Student: The target is a DNA-binding GntR family transcriptional regulator from Hyphomicrobiales.

Target sequence: MDKTTDTGGEKDPRPLIEQIETDIYSGKLAPGMWLKQIDLEERYQCTRLTLRHALEQLQARKIVQRVPNRGYYVPSVDQAYANNVRAARAHVEKSIVDELITNITGESLARLSYLASVFSETLKTGTLPEQDEANLAFHRELLTACKNPVMIEIIWDLRRRVPLSAQRASNTPAELERSARDHFEMIECLRTRDADRLRVVTERHVGARPVQR

Starting minibinder: DEEERERFRRLARFQIEVIEEFLRDVREGRKSQFTRKQAEYLGKGAVFLAREIGDDELLDEVEELIEEIAEESR

Predicted structure:
């Protein structure tokens, strides 16, 4: 049987929770959507118990919300919350800049160049899922130069708290093209080992804003 | 600004170098880390950079490289 006993400290190897997070981030599970357990069991080919454990973990991380007697839904992200998440993300992502510069390789720079080129092309000819996938691939490659797995987990958790579909509601075409330019400028900063400039570009790229007044 | 344009010009030159390494590897029968389709994307990215800074000479250079990638497929 595929039941797991929660004994504290036992790791769930978790493909399911990652699959759900990715689908929320990409908008396949849209903001405001109610998550029907029977539909998700079929979609992810999982048991009810496994699904409930994943949803409980996602709720604890505020990626989904539970409403008593109704179930779980993907919350709509208000702008003040999104700004606070982006501000926190900017601080964390800036904090690893020196490590990125120290560890980056020529092979990774070439892969980043390819991934940035894919992203810029998806703005012209790609679907929204292709665009999201290219953006995630770029940042995943960038983070291979970070050797602290706890920092990587924190960064990805913060990124998932503002789903890309919710973020797109406020993005203009010019802001998307700026993101593509930011990817290329990050690569140049890494090539020249310009830590100060990389911090500036990182903060600009995340789009951190002060909490509203 | 002018400093940002110069940074993008240097980066476009770097992408050209990556494409040129791909072409050398293919022509000399060595394994490249990129497929031909991936090299085409690198070319499209270099076009993006050249257009962002309005450098028509660089754009022409990149378009010639893109033609070379296509010729290696024949």
């Amino acid at each position: 049987m595929d039941k797991t006993t929660d004994t504290g400290g036992e790791k769930d190897p978790r493909p399911l929770i990652e699959q759900i997070e990715t689908d929320i981030y990409s908008g396949k599970l849209a903001p405001g959507m109610w998550l029907k357990q029977i539909d998700l069991e079929e979609r992810y080919q999982c048991t009810r118990l496994t699904l409930r454990h994943a949803l409980e973990q996602l709720q604890a991380r505020k990626i989904v919300q539970r409403v008593p007697n109704r179930g779980y839904y993907v919350p709509s992200v208000d702008q003040a919350y999104a700004n606070n998440v982006r501000a926190a993300r900017a601080h964390v992502e800036k904090s690893i800049v020196d490590e990125l510069i120290t560890n980056i390789t020529g092979e990774s720079l070439a892969r980043l160049s390819y991934l940035a080129s894919v992203f810029s092309e998806t703005l012209k000819t790609g679907t929204l899922p292709e665009q999201d996938e290219a953006n995630l691939a770029f940042h995943r490659e960038l983070l291979t130069a970070c050797k602290n797995p706890v920092m990587i987990e924190i960064i990805w958790d913060l990124r998932r708290r503002v789903p890309l579909s919710a973020q797109r509601a406020s993005n203009t075409p010019a802001e998307l093209e700026r993101s593509a330019r930011d990817h290329f400028e990050m690569i140049e900063c890494l090539r020249t080992r310009d830590a100060d400039r990389l911090r500036v570009v990182t903060e600009r790229h995340v789009g951190a804003r002060p909490v509203q007044r | 600004d002018e400093e940002e344009r110069e940074r993008f010009r240097r980066l476009a030159r770097f992408q050209i170098e990556v494409i040129e390494e791909f072409l050398r590897d293919v022509r000399e029968g060595r394994k490249s880390q990129f497929t031909r389709k991936q090299a085409e994307y690198l070319g499209k990215g270099a076009v993006f950079l050249a257009r962002e800074i309005g450098d028509d000479e660089l754009l022409d250079e990149v378009e010639e490289l893109i033609e070379e990638i296509a010729e290696e497929s024949r």

Tutor: All structures and binding effects here are predicted, not measured.

Student: Binder Phe14 rests against target Leu109 and Arg191, and binder Leu49 against target Phe184. Is complex formation favoured or disfavoured by F14L with L49M?

Tutor: Strongly disfavoured, in the prediction. The variant has no reliable placement on the target. Losing the ring may leave a gap, and methionine may fit less snugly, but their effects cannot be separated. The starting design remains the incumbent, our best so far.

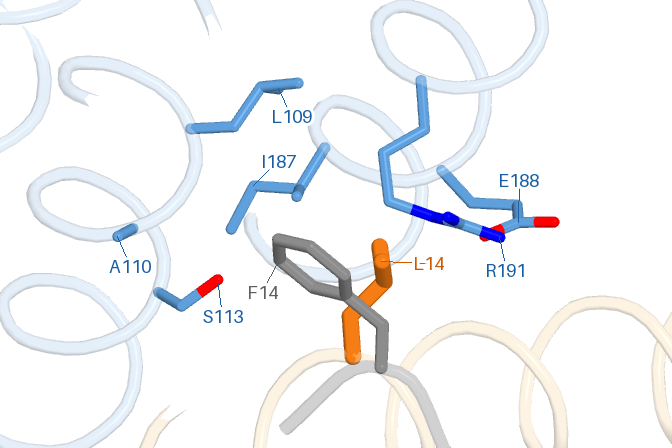
F14L overlaid on the earlier pose near target Leu109 and Arg191, with the old side chain gray, the new orange and target residues blue. The close-ups each come from a single predicted structure, whose polar contacts are dashed; the text goes by what most predictions agree on, which may be fewer bonds.

Student: Glu52, in binder helix 2, forms a salt bridge with target Arg181 but lies near the like-charged Glu177. Is E52N deleterious to binding?

Tutor: Yes, it is predicted to be severely deleterious, and no dependable pose emerges. The salt bridge probably outweighs any repulsion that neutral asparagine relieves.

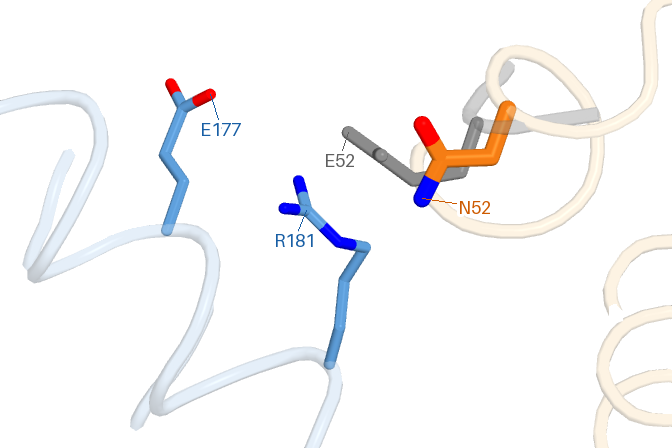
E52N overlaid on the earlier pose, beside target Glu177 and Arg181.

Student: Binder Arg10 and Lys44 form salt bridges with target Glu188 and Glu121, respectively. How would binding shift with R10L and K44Y?

Tutor: It is expected to strengthen greatly, and this variant becomes the incumbent. Leu10 only grazes target Glu188 and Arg191, Tyr44 lies against Glu121, and binder Phe8 gains contact with target Phe184. Removing a positive charge near Arg191 may help, as may tyrosine's broad face, but neither replacement is isolated.

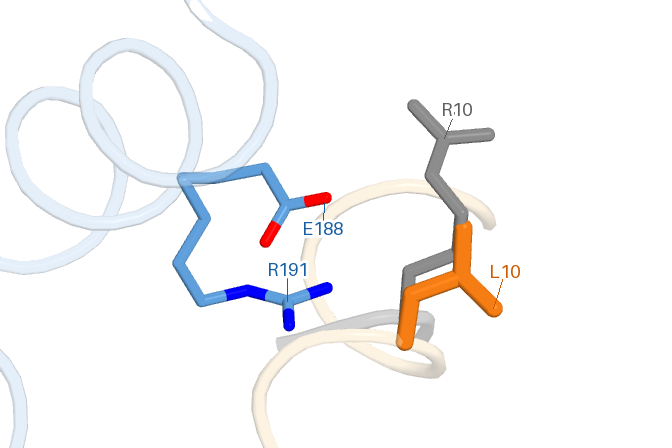
R10L beside target Glu188 and Arg191.

Student: Binder Leu11 touches target Phe184 and Ile187, while binder Leu42 touches target Ser113 and Tyr114. How would you characterise the impact of L11F with L42E on the bound state?

Tutor: The modelled bound state is destabilised. Phe11 additionally reaches target Ser113, Glu188 and Arg191, but binder Phe14 loses target Leu109 and Ala110. Glu42 hydrogen-bonds to Ser113 and leaves Tyr114. Crowding by the ring or partial burial of a charge could be responsible.

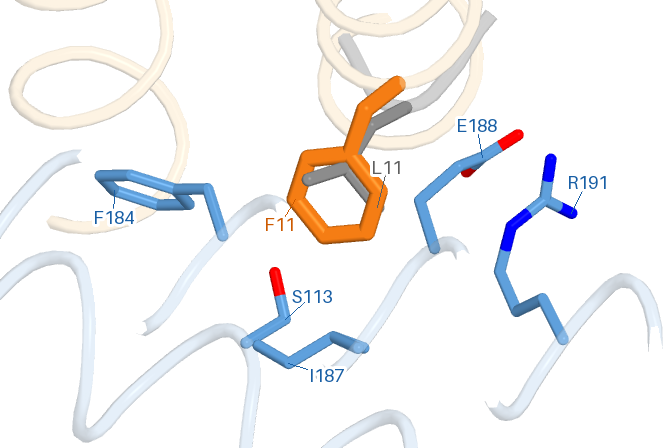
L11F among target Ser113, Phe184, Ile187, Glu188 and Arg191.

Student: Is complex formation favoured or disfavoured by L49Y, which replaces a helix 2 leucine lying against target Phe184?

Tutor: Heavily disfavoured, as computed. Tyr49 still meets Phe184, but binder Phe8 loses that residue, and binder Arg7 loses target Glu188. The larger side chain may nudge helix 1 away.

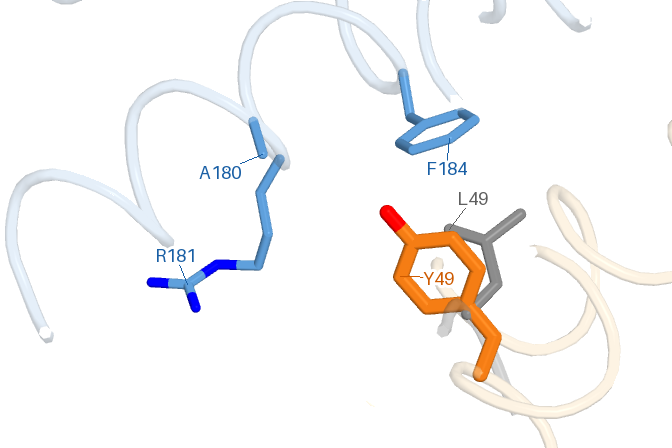
L49Y near target Ala180, Arg181 and Phe184.

Student: Binder Leu11 contacts target Phe184 and Ile187, and binder Glu52 pairs with target Arg181. Is L11P with E52D deleterious?

Tutor: Yes, severely so in the prediction. The binder adopts a different pose, with Pro11 against target Arg161 and Asp52 hydrogen-bonded to target Asn84. Proline probably disrupts helix 1, and the shorter aspartate may struggle to reach Arg181.

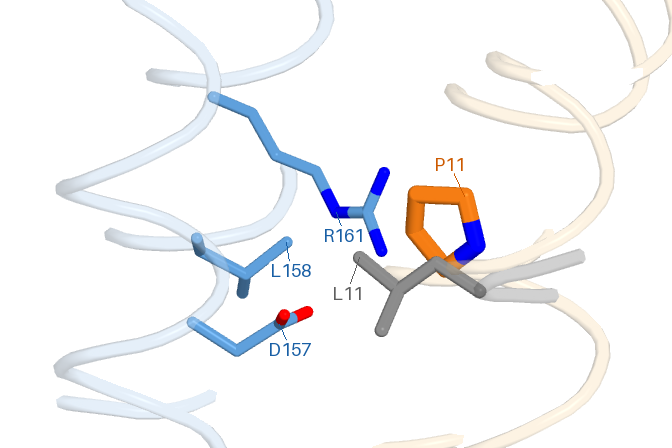
L11P near target Asp157, Leu158 and Arg161, with the old binder overlaid on the new pose.

Student: Phe48, in binder helix 2, nestles among target Ser120, Arg181 and Phe184. How would binding shift if the binder took on F48L?

Tutor: It is expected to weaken sharply, with no convincing bound arrangement. Leucine is also hydrophobic, so the ring's size and flat shape probably matter here.

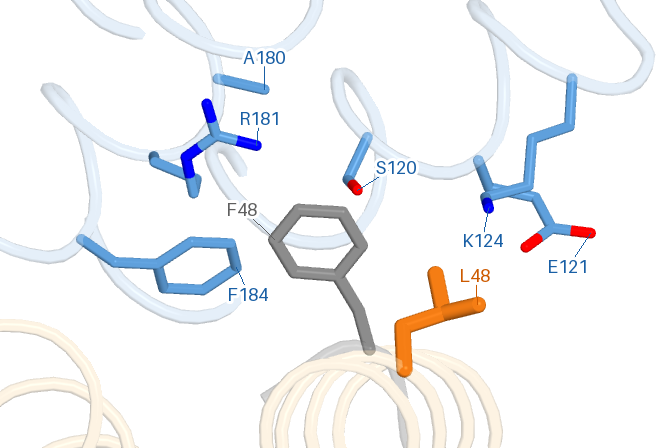
F48L overlaid on the earlier pose, near target Ser120, Arg181 and Phe184.

Student: What does L42D do to the bound state, given binder Leu42's contact with target Ser113 and Tyr114?

Tutor: The computed bound state is destabilised. Asp42 hydrogen-bonds to Ser113 but loses Tyr114, while binder Phe14 and Val18 lose target Leu109 and Ala110, respectively. As with glutamate here, new hydrogen bonds seem a poor exchange for nonpolar contact.

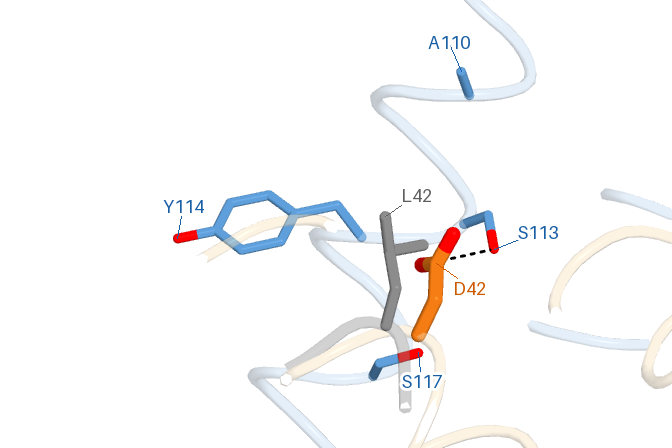
L42D among target Ala110, Ser113, Tyr114 and Ser117.

Student: Phe34, in the binder's loop, covers target Ala110, Arg111 and Tyr114, and binder Leu11 meets target Phe184 and Ile187. Do L11T and F34L together favour or disfavour complex formation?

Tutor: They are predicted to disfavour it. Thr11 keeps Phe184 and trades Ile187 for a hydrogen bond to target Glu188, while Leu34 makes no lasting target contact. The loop may have lost its anchor, though either replacement could contribute.

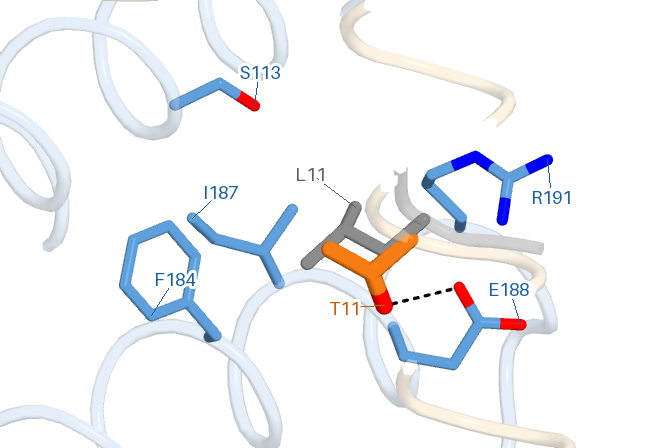
L11T near target Phe184, Ile187 and Glu188.

Student: Binder Tyr41 lies across target Tyr114, Val118 and Glu121, and binder Leu49 adjoins target Phe184. Is Y41R with L49Q deleterious to binding?

Tutor: Yes, deleterious as modelled. Arg41 retains Tyr114 and Val118 and forms a salt bridge with Glu121, and Gln49 still meets Phe184. However, binder Phe8 and Gln15 lose their packing against target Glu185 and Ser113. More polar side chains may suit one or both hydrophobic patches poorly.

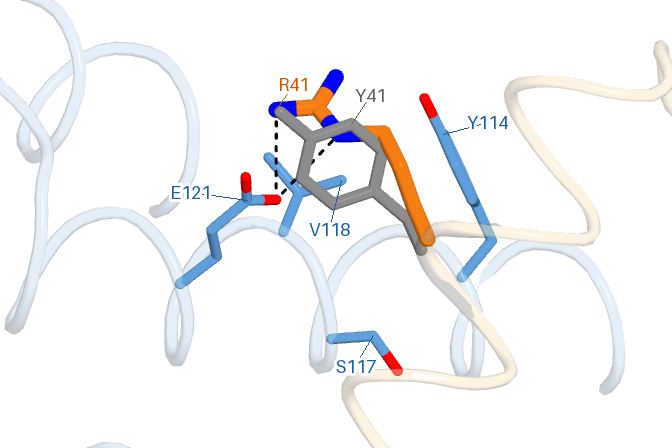
Y41R beside target Tyr114, Val118 and Glu121.

Student: How would binding shift with Y41I alone, replacing that same tyrosine over target Tyr114, Val118 and Glu121?

Tutor: It is predicted to strengthen, so Y41I joins R10L and K44Y in the incumbent. Ile41 keeps Tyr114 and Val118, gives up Glu121 and adds target Ser117. A compact, branched hydrophobic side chain probably fits this stretch of target helix more closely.

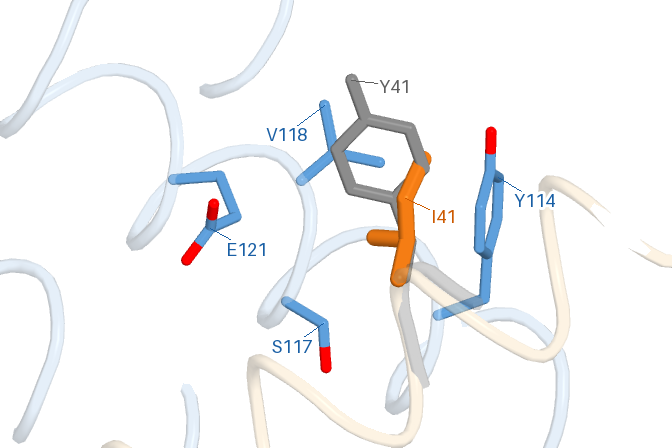
Y41I beside target Tyr114, Ser117, Val118 and Glu121.

Student: Binder Gln15 touches target Ser113 and hydrogen-bonds to Ser117, a helical turn from binder Leu11 on target Phe184 and Ile187. How would you characterise the impact of L11F with Q15W?

Tutor: The modelled bound state is greatly destabilised, and no trustworthy pose appears. Two bulky aromatics probably overcrowd this face of helix 1, and glutamine's hydrogen bond may be missed.

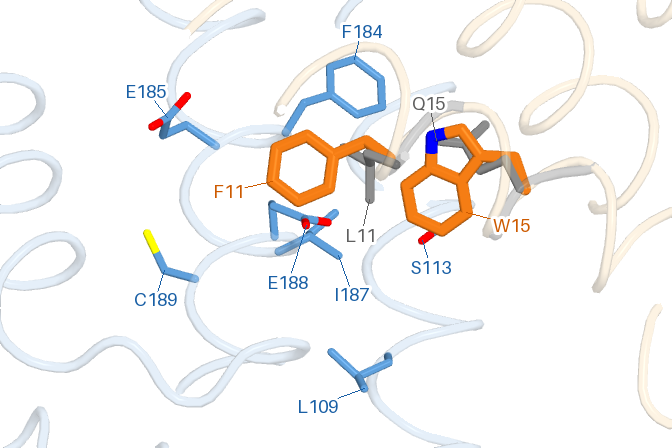
Q15W and L11F overlaid on the earlier pose, near target Ser113, Phe184 and Ile187.

Student: Binder Leu10 brushes target Glu188 and Arg191, and binder Gln38 leans on target Tyr114. Is complex formation favoured or disfavoured by L10S with Q38E?

Tutor: Neither; predicted formation is about the same, and the incumbent stays. Ser10 hydrogen-bonds to Glu188 and Arg191, and Glu38 keeps Tyr114. Both positions seem tolerant, unless opposing effects cancel.

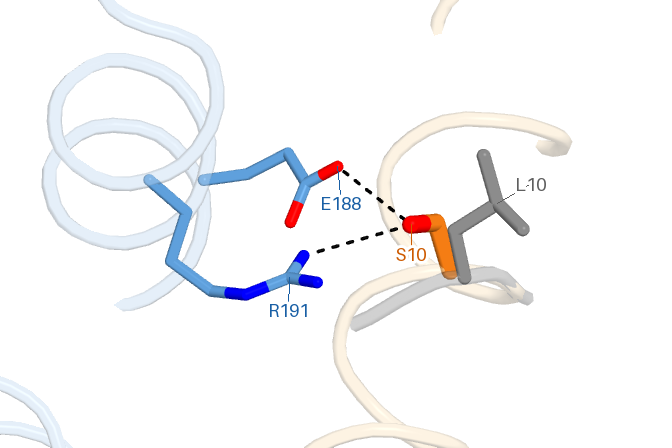
L10S beside target Glu188 and Arg191.

Student: Binder Tyr44 rests on target Glu121. Is Y44R deleterious to binding?

Tutor: No, it is computed to be roughly neutral, so Tyr44 stays. Arg44 keeps the contact and adds a salt bridge with Glu121. A ring seems unnecessary here, which hints, without proving, that R10L contributes much of the earlier gain.

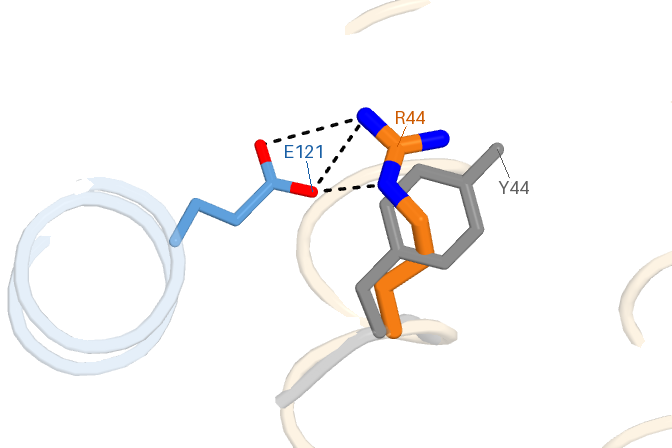
Y44R beside target Glu121.

Student: With binder Leu11 against target Phe184 and Ile187, and binder Gln38 against target Tyr114, how would binding shift under L11T and Q38M?

Tutor: It is not expected to shift appreciably, and the incumbent stays. Thr11 again keeps Phe184 and swaps Ile187 for a hydrogen bond to target Glu188. Met38 retains Tyr114, and binder Gln33 gains a hydrogen bond to target Arg111. Threonine's acceptance here points to F34L as the likelier cause of the earlier setback, although Q38M could be compensating.

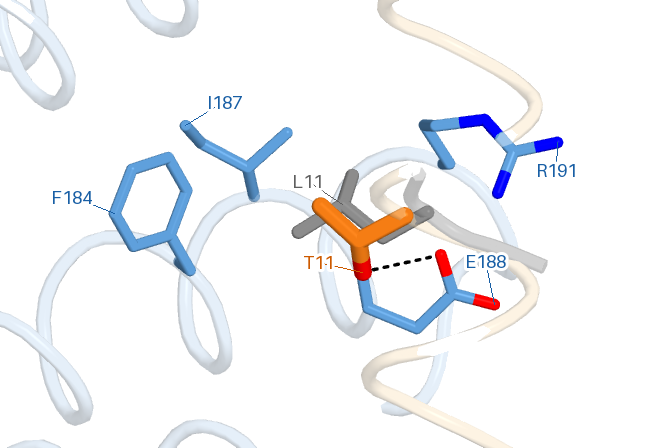
L11T among target Phe184, Ile187, Glu188 and Arg191.

Student: Which design is best overall?

Tutor: The one carrying R10L, Y41I and K44Y. It is predicted to bind far better than the start, with a confidently modelled interface.

Final sequence: DEEERERFRLLARFQIEVIEEFLRDVREGRKSQFTRKQAEILGYGAVFLAREIGDDELLDEVEELIEEIAEESR

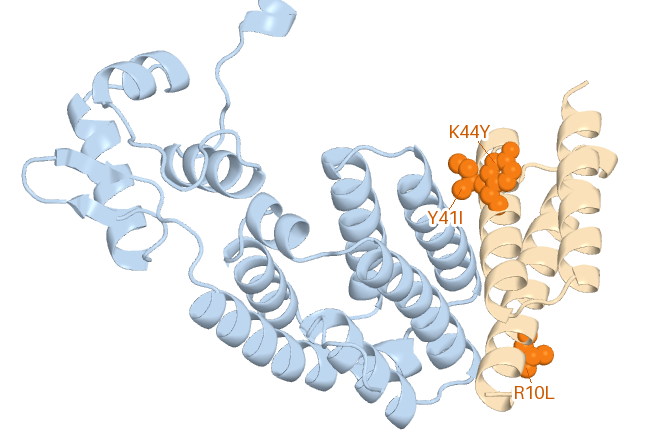
The final complex, with the target pale blue, the binder pale orange and the side chains changed by R10L, Y41I and K44Y as orange spheres.

Student: What does this target want from a binder?

Tutor: The predictions favour closely fitted hydrophobic contact with two target helices. On one, binder Phe34, Ile41 and Leu42 gather around target Tyr114, with a compact branched side chain preferred at 41. On the other, binder Leu11, Phe48 and Leu49 surround target Phe184, with a ring preferred at 48. Binder Phe14 spans both helices. The rings at 14 and 34 also look worth keeping, though that evidence comes from paired replacements.

Among polar contacts, the predictions favour retaining binder Glu52 opposite target Arg181, and probably binder Gln15 opposite target Ser117. Binder positions 10, 38 and 44 allow more variety, with an uncharged residue perhaps preferable at 10. The predictions argue against acids at 42, tyrosine at 49 and, less cleanly, proline at 11 or bulky aromatics at 11 and 15. Extra hydrogen bonds and salt bridges seem no substitute for a close nonpolar fit.